# Mutating an antibody Fv against acyl carrier protein

The target was a mammalian acyl carrier protein, a small protein that holds growing acyl chains during fatty acid synthesis. The site was a mostly helical surface mixing acidic and hydrophobic side chains. None of these binders was made or assayed; all structures and binding effects were computed.

Target sequence: MLVLEQPAQSRALLDGRIKDRVLYVLKLFDKTDPEKLSVNSHFMKDLGLDSLDQVEMTMAMEDEFVFEIPDTDAEKLMCPQEIVDYMAEKKDVYE

Starting Fv: VH: QVQLQQPGAELVKPGASVKLSCKASGYTFLLSYMNWVKQRPGQGLEWIGNIYPSTRRINYNEKFKRKATLTVDTSSSTAYMQLSSLTSDDSAVYYCVRGFRARPGEVYWGQGTLVTVSA VL: DIVMTQAAPSVSVTPGESVSISCRSSKSVYVKGGIIFLYWFLQRPGQSPQLLIYRASSRFSGVPDRFSGSGSGTAFTLRISRVEAEDVGVYYCLQADRAPVTFGAGTKLELK

Positions were numbered sequentially along each chain, not by an antibody numbering scheme. The starting Fv served as the first running best.

## Heavy-chain T to Q at position 28; light-chain I to V at 35, F to W at 37

Heavy-chain T28 in CDR-H1 rested against target L28. In CDR-L1, light-chain I35 touched target L52 and V55, and light-chain F37 touched target M59. This candidate was predicted to perform worse than the running best.

It could not be placed reliably, so contacts offered no explanation, and the starting Fv stayed.

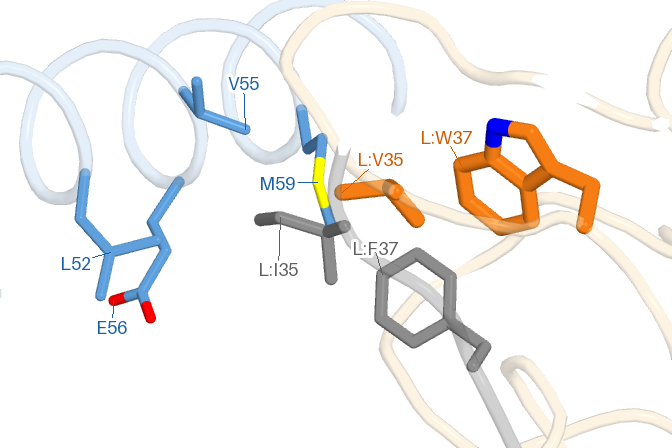
Light-chain I to V at position 35 and F to W at 37 near target L52, V55, E56 and M59, with old side chains gray, new ones orange and target residues blue. Only one of the repeated predictions is pictured each time, with dashes for its possible hydrogen bonds; the text follows the consensus of the predictions, so the two can differ.

## Heavy-chain S to R at position 32, S to H at 54, R to Y at 57

Heavy-chain S32 in CDR-H1 had no lasting contact. In CDR-H2, S54 hydrogen-bonded to target E64 and R57 lay against target V66. According to the prediction, this candidate bound better than the running best, and all three mutations were kept.

Heavy-chain H54 retained the hydrogen bond and added packing against target Y24, while Y57 covered target V66 and R32 found no partner. Heavy-chain L31 also reached target Y24 and Y52 hydrogen-bonded to target E64, although R101 left target M59. Rings plausibly suited this partly nonpolar patch, but no mutation was tried alone.

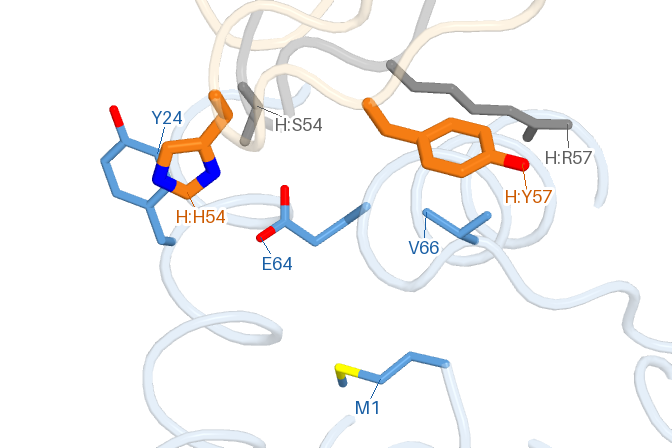
Heavy-chain S to H at position 54 and R to Y at 57, near target Y24, E64 and V66.

## Heavy-chain L to K at position 31, P to Q at 104; light-chain F to W at 37

Heavy-chain L31 in CDR-H1 nestled against target Y24, V25 and L28. Heavy-chain P104 in CDR-H3 touched target E56, and light-chain F37 met target M59. The sequence containing these mutations was predicted to bind far more loosely.

No dependable binding geometry emerged. Putting charged lysine on a hydrophobic patch was a plausible cost, though the larger tryptophan could also have contributed.

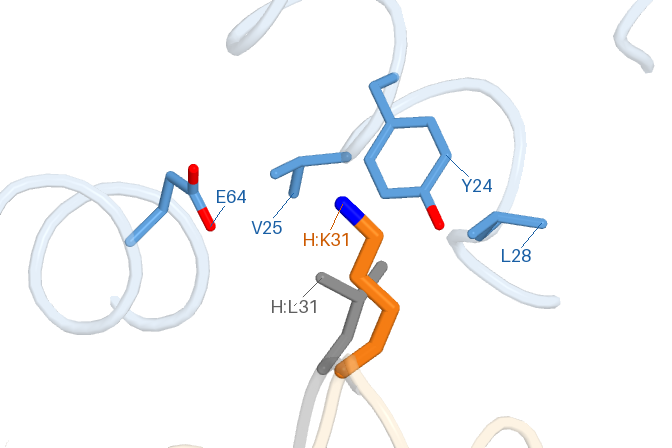
Heavy-chain L to K at position 31, overlaid on the earlier pose near target Y24, V25 and L28.

## Heavy-chain L to F at position 31, Y to F at 52; light-chain K to D at 32

Heavy-chain L31 occupied that same patch, and Y52 in CDR-H2 lay across target D63 and E64, hydrogen-bonding to the latter. Light-chain K32 in CDR-L1 formed salt bridges with target E62 and D71 and a hydrogen bond to the target I69 backbone. These mutations made for a far worse predicted binder.

Its placement was uncertain. Aspartate would probably repel lysine's former partners, and phenylalanine lacks tyrosine's hydroxyl, but the effects could not be separated.

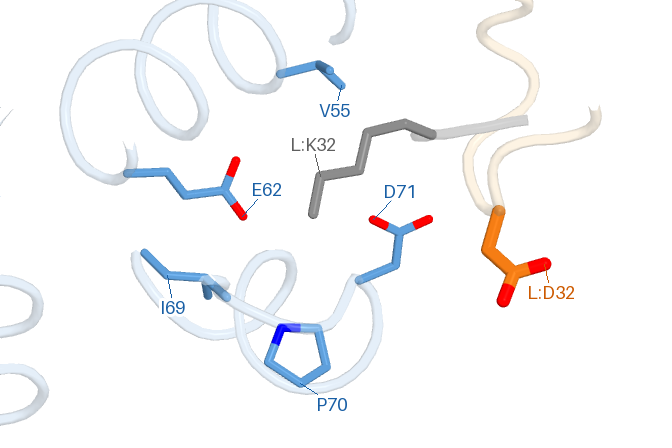
Light-chain K to D at position 32, overlaid on the earlier pose near target E62, I69 and D71.

## Light-chain D to N at position 97, P to S at 100, V to P at 101

None of the three replaced CDR-L3 residues consistently touched the target. Carrying these mutations, the Fv was predicted to bind far better, and it became the running best.

The new residues made no lasting contacts either, but CDR-H3 changed partners. Heavy-chain R101 gained salt bridges to target E56 and D63, while R103 left target F29 and D30, and P104 left target E56. Relocating a proline may have reshaped CDR-L3 and its neighboring loop, and removing a negative charge may have suited the acidic site.

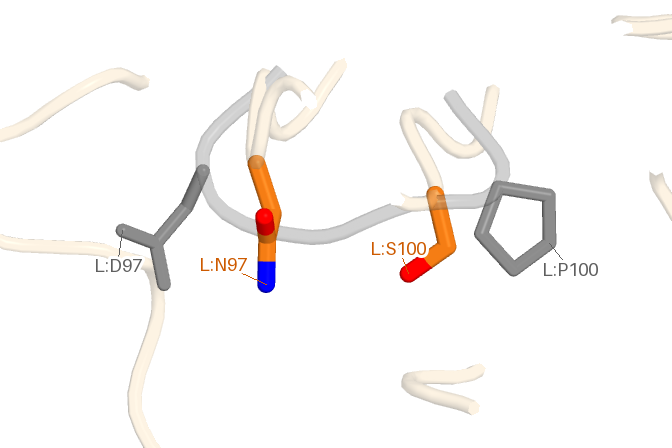
Light-chain D to N at position 97 and P to S at 100, with no target residue nearby.

## Light-chain K to Y at position 32

Light-chain K32 still bridged target E62 and D71, bonded to the target I69 backbone and lay against target M59. With tyrosine in place, predicted engagement was far worse than for the running best.

Tyrosine kept the backbone bond and touched target V55, T58, M59, I69 and D71. However, the salt bridges vanished, as did the one between heavy-chain R101 and target E56. Broader packing apparently could not replace charge pairing.

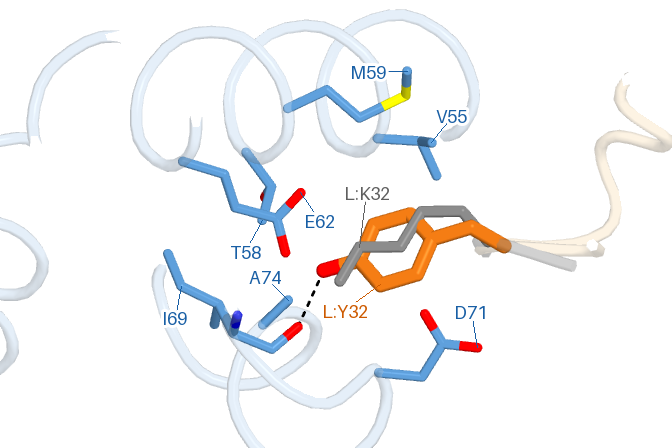
Light-chain K to Y at position 32, among target V55, M59, E62, I69 and D71.

## Heavy-chain R to Y at position 101, E to K at 106; light-chain R to H at 98

In CDR-H3, heavy-chain R101 bridged target E56 and D63 and lay along target M59 and A60, while heavy-chain E106 sat near the like-charged target E56. Light-chain R98 in CDR-L3 bridged target E62 and D63. In the model, this candidate performed far worse than the running best.

The Fv shifted. Heavy-chain Y101 touched target M59 and hydrogen-bonded to target D63, but the other new residues lacked steady partners. Losing both arginines probably outweighed any relief from repulsion.

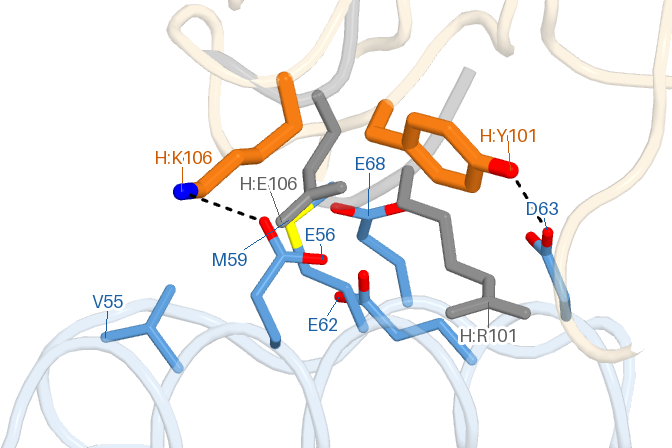
Heavy-chain R to Y at position 101 and E to K at 106 near target E56, M59 and D63, with the old binder overlaid on the new pose.

## Heavy-chain R to Y at position 103

Heavy-chain R103 in CDR-H3 paired with target D53 and touched target L52, though it also approached the positive target K31. According to the prediction, the tyrosine candidate bound worse than the running best.

Tyrosine only grazed target E56, which lost its bonds to heavy-chain R101 and A102. Although R101 picked up target E62, the result suggested that arginine at 103 helped anchor the loop.

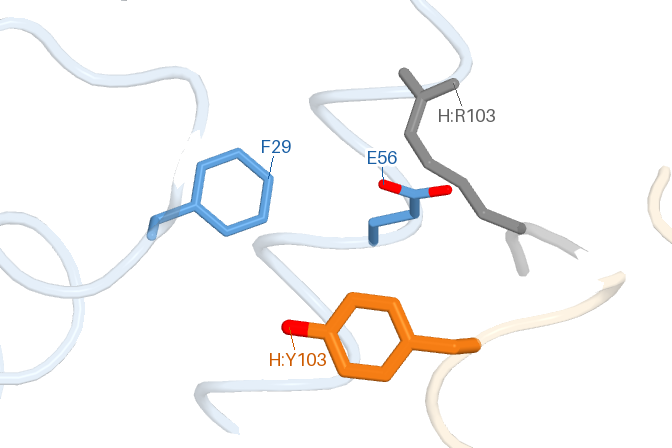
Heavy-chain R to Y at position 103 near target F29 and E56, with the old binder overlaid on the new pose.

## Heavy-chain Y to D at position 52; light-chain G to I at 33, R to L at 98

Heavy-chain Y52 contacted target D63 and E64, the backbone of light-chain G33 in CDR-L1 hydrogen-bonded to target D71, and light-chain R98 bridged target E62 and D63. The mutated sequence was expected to bind far more loosely.

No trustworthy pose was found. Possible causes included an acid facing acids, a branched residue crowding the glycine's space, and lost salt bridges.

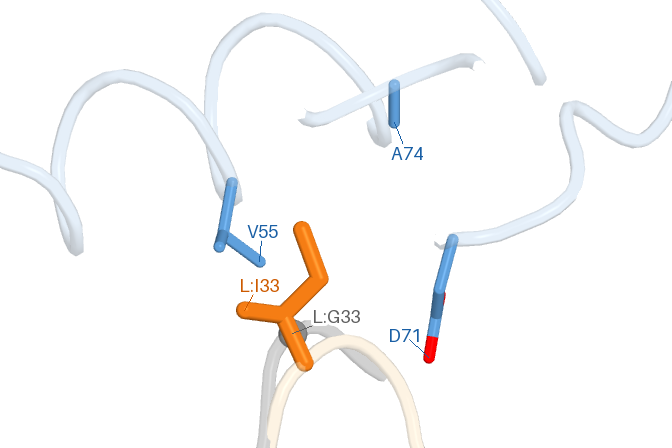
Light-chain G to I at position 33, near target V55, D71 and A74.

## Heavy-chain Y to L at positions 33 and 52; light-chain G to D at 33

Heavy-chain Y33 in CDR-H1 joined Y52 against target D63, while light-chain G33 bonded to target D71. These mutations made for a far worse binder in the model.

The Fv adopted a different pose. Both leucines touched target D63, with heavy-chain L33 adding a backbone hydrogen bond, but position 52 lost its bond to target E64. Light-chain D33 met target P70 and approached target D73, so repulsion may have added to the cost.

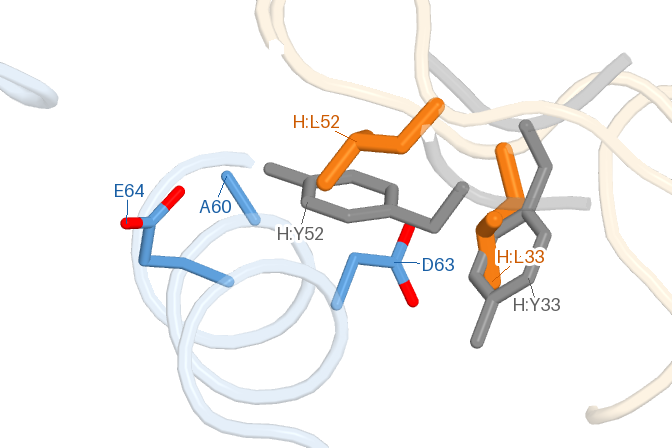
Heavy-chain Y to L at positions 33 and 52, near target A60, D63 and E64.

## Light-chain R to Y at position 98

This mutation replaced only light-chain R98, the salt-bridge partner of target E62 and D63. Carrying tyrosine, the Fv was predicted to bind worse than the running best.

The ring found no stable contact, and heavy-chain R101 and A102 lost their bonds to target E56. Arginine therefore seemed to supply charge pairing and support CDR-H3 as well.

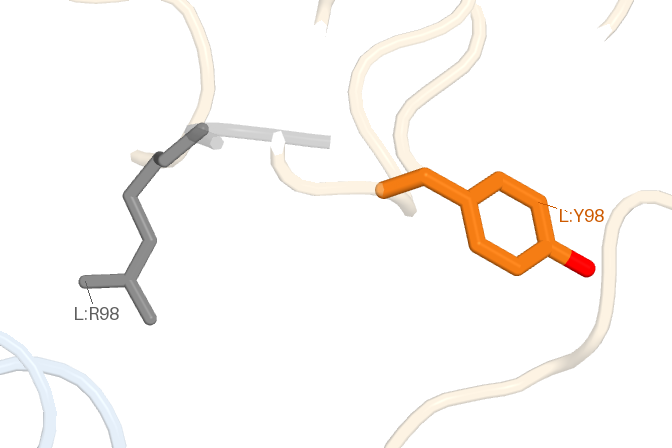
Light-chain R to Y at position 98, with the old binder overlaid on the new pose and no target residue nearby.

## Heavy-chain G to E at position 105

Heavy-chain G105 sat in CDR-H3 without a persistent target contact. With glutamate in place, predicted engagement was better than for the running best, and the mutation was carried forward.

Glutamate had no steady partner either, although light-chain R98 gained packing against target D63. The contacts explained little; replacing flexible glycine may have steadied the loop.

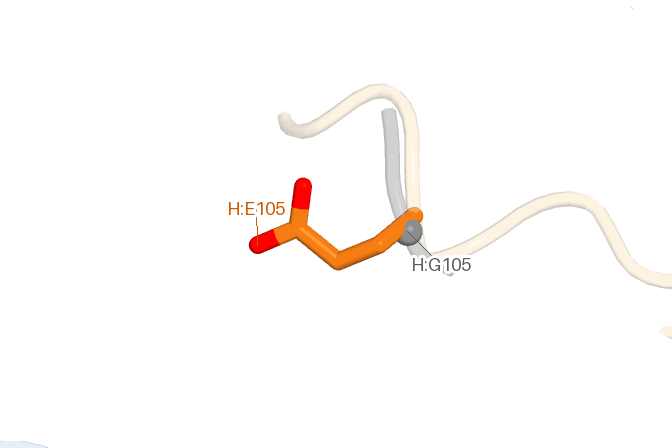
Heavy-chain G to E at position 105, with no target residue nearby.

## Heavy-chain Y to I at position 33

Heavy-chain Y33 leaned on target D63. The isoleucine candidate was computed to perform worse than the running best.

Isoleucine kept that contact, but light-chain R98 lost a hydrogen bond to the target M59 backbone. Heavy-chain R103 gained contact with target E56, and heavy-chain E106 traded proximity to that acid for target D30. The flat ring perhaps organized its surroundings better than a branched side chain.

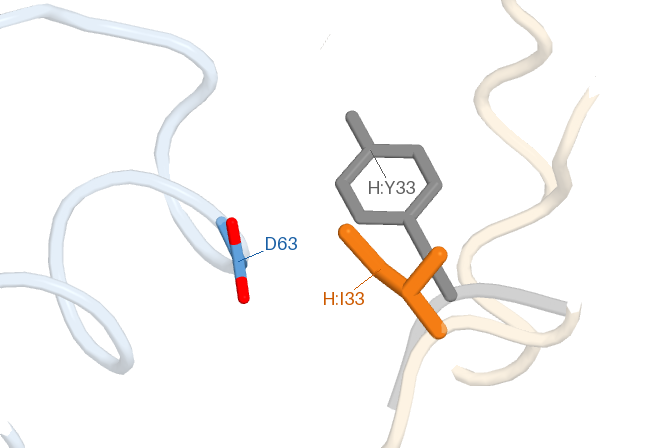
Heavy-chain Y to I at position 33, beside target D63.

## Heavy-chain Y to G at position 52, A to R at 102; light-chain F to E at 37

Heavy-chain Y52 covered target D63 and E64, heavy-chain A102 in CDR-H3 touched target E56 and bonded to it through its backbone, and light-chain F37 met target M59. The resulting sequence was predicted to bind far more loosely.

Its pose remained unresolved. Removing two aromatic rings probably cost packing, and arginine may have been too bulky despite its complementary charge.

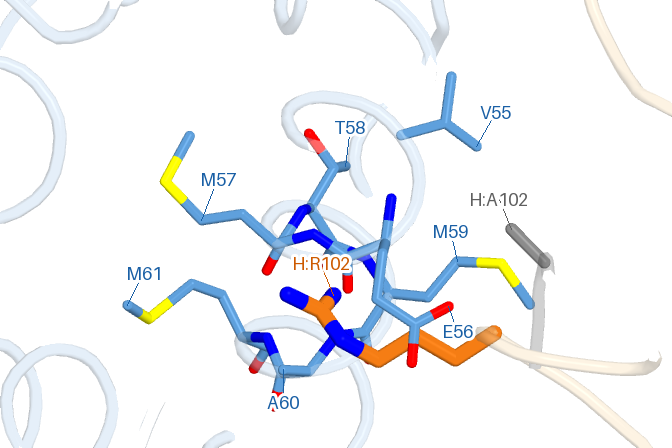
Heavy-chain A to R at position 102, overlaid on the earlier pose near target V55, E56 and M59.

## Heavy-chain T to M at position 28, L to V at 31; light-chain K to D at 32

Heavy-chain T28 now only brushed target L28, heavy-chain L31 contacted target Y24, V25 and L28, and light-chain K32 bridged target E62 and D71. The combination made for a far worse predicted binder.

No reliable contacts could be read. Charge reversal was the leading suspect, since replacing that lysine alone had already been costly.

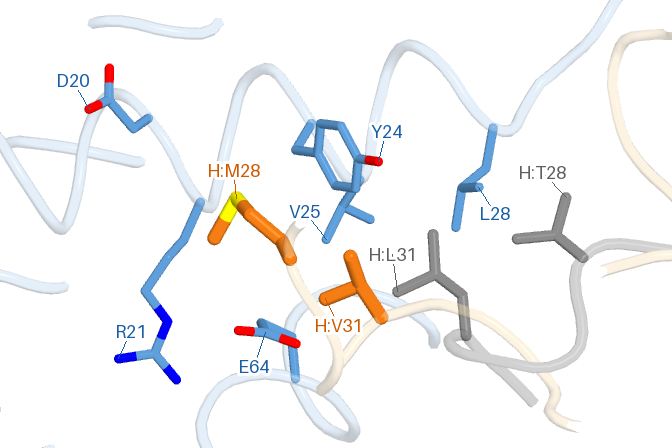
Heavy-chain T to M at position 28 and L to V at 31, near target R21, Y24, V25 and L28.

## Heavy-chain L to I at position 30, R to F at 101; light-chain Y to R at 30

Heavy-chain L30 in CDR-H1 skimmed target Y24, light-chain Y30 in CDR-L1 skimmed target E62, and heavy-chain R101 bridged target E56 and D63. Carrying these mutations, the Fv was predicted to bind far worse than the running best.

Light-chain R30 reached target M59, E62 and D63, but neither new heavy-chain residue held a contact. The Fv shifted, taking heavy-chain L31 off its hydrophobic patch. Salt bridges from a new position apparently could not make up for those losses.

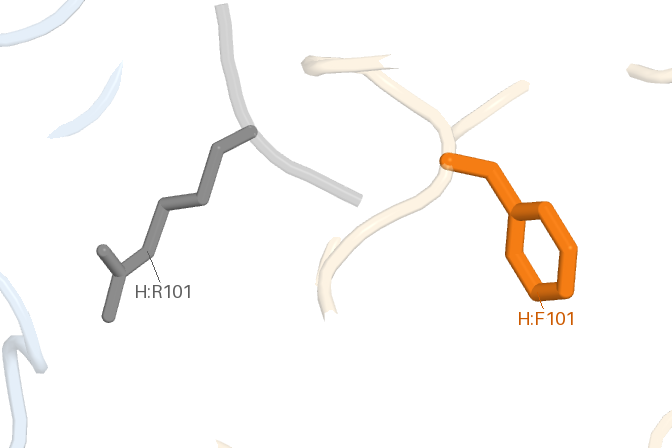
Heavy-chain R to F at position 101, with the old binder overlaid on the new pose and no target residue nearby.

## The resulting Fv and the target's preferences

The overall best was predicted to bind far better than the start. Its heavy-chain mutations were S to R at position 32, S to H at 54, R to Y at 57 and G to E at 105. Its light-chain mutations were D to N at position 97, P to S at 100 and V to P at 101.

Final Fv: VH: QVQLQQPGAELVKPGASVKLSCKASGYTFLLRYMNWVKQRPGQGLEWIGNIYPHTRYINYNEKFKRKATLTVDTSSSTAYMQLSSLTSDDSAVYYCVRGFRARPEEVYWGQGTLVTVSA VL: DIVMTQAAPSVSVTPGESVSISCRSSKSVYVKGGIIFLYWFLQRPGQSPQLLIYRASSRFSGVPDRFSGSGSGTAFTLRISRVEAEDVGVYYCLQANRASPTFGAGTKLELK

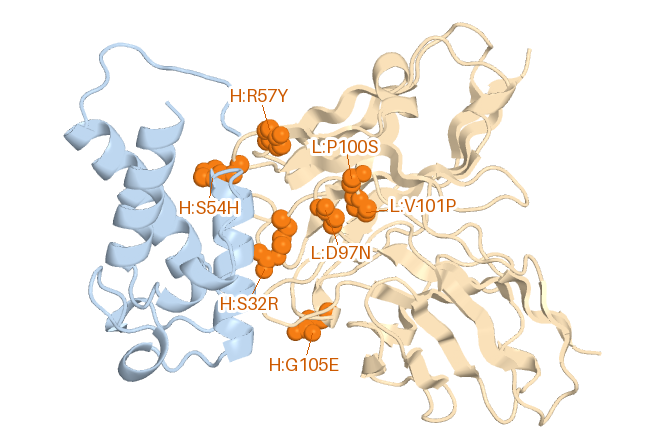
The final complex, with the target pale blue, the binder pale orange and mutated side chains as orange spheres.

The predictions favored well-placed positive charges: light-chain K32 against target E62 and D71, light-chain R98 against target E62 and D63, heavy-chain R101 against target E56 and D63, and heavy-chain R103 against target D50 and D53.

Around these, the favored designs kept hydrophobic heavy-chain L31 on target Y24, V25 and L28, and light-chain F37 on target M59. Rings at heavy-chain 33, 52, 54 and 57 lined target D63, E64 and V66, while the small light-chain G33 and heavy-chain A102 supplied backbone hydrogen bonds. Most of that evidence came from combined mutations, making it less certain.

The predictions disfavored trading salt bridges for aromatic packing, facing target acids with acids, or charging the hydrophobic contacts. They favored preserving that core while tuning the CDR-H2 edge and the CDR3 residues just outside the interface.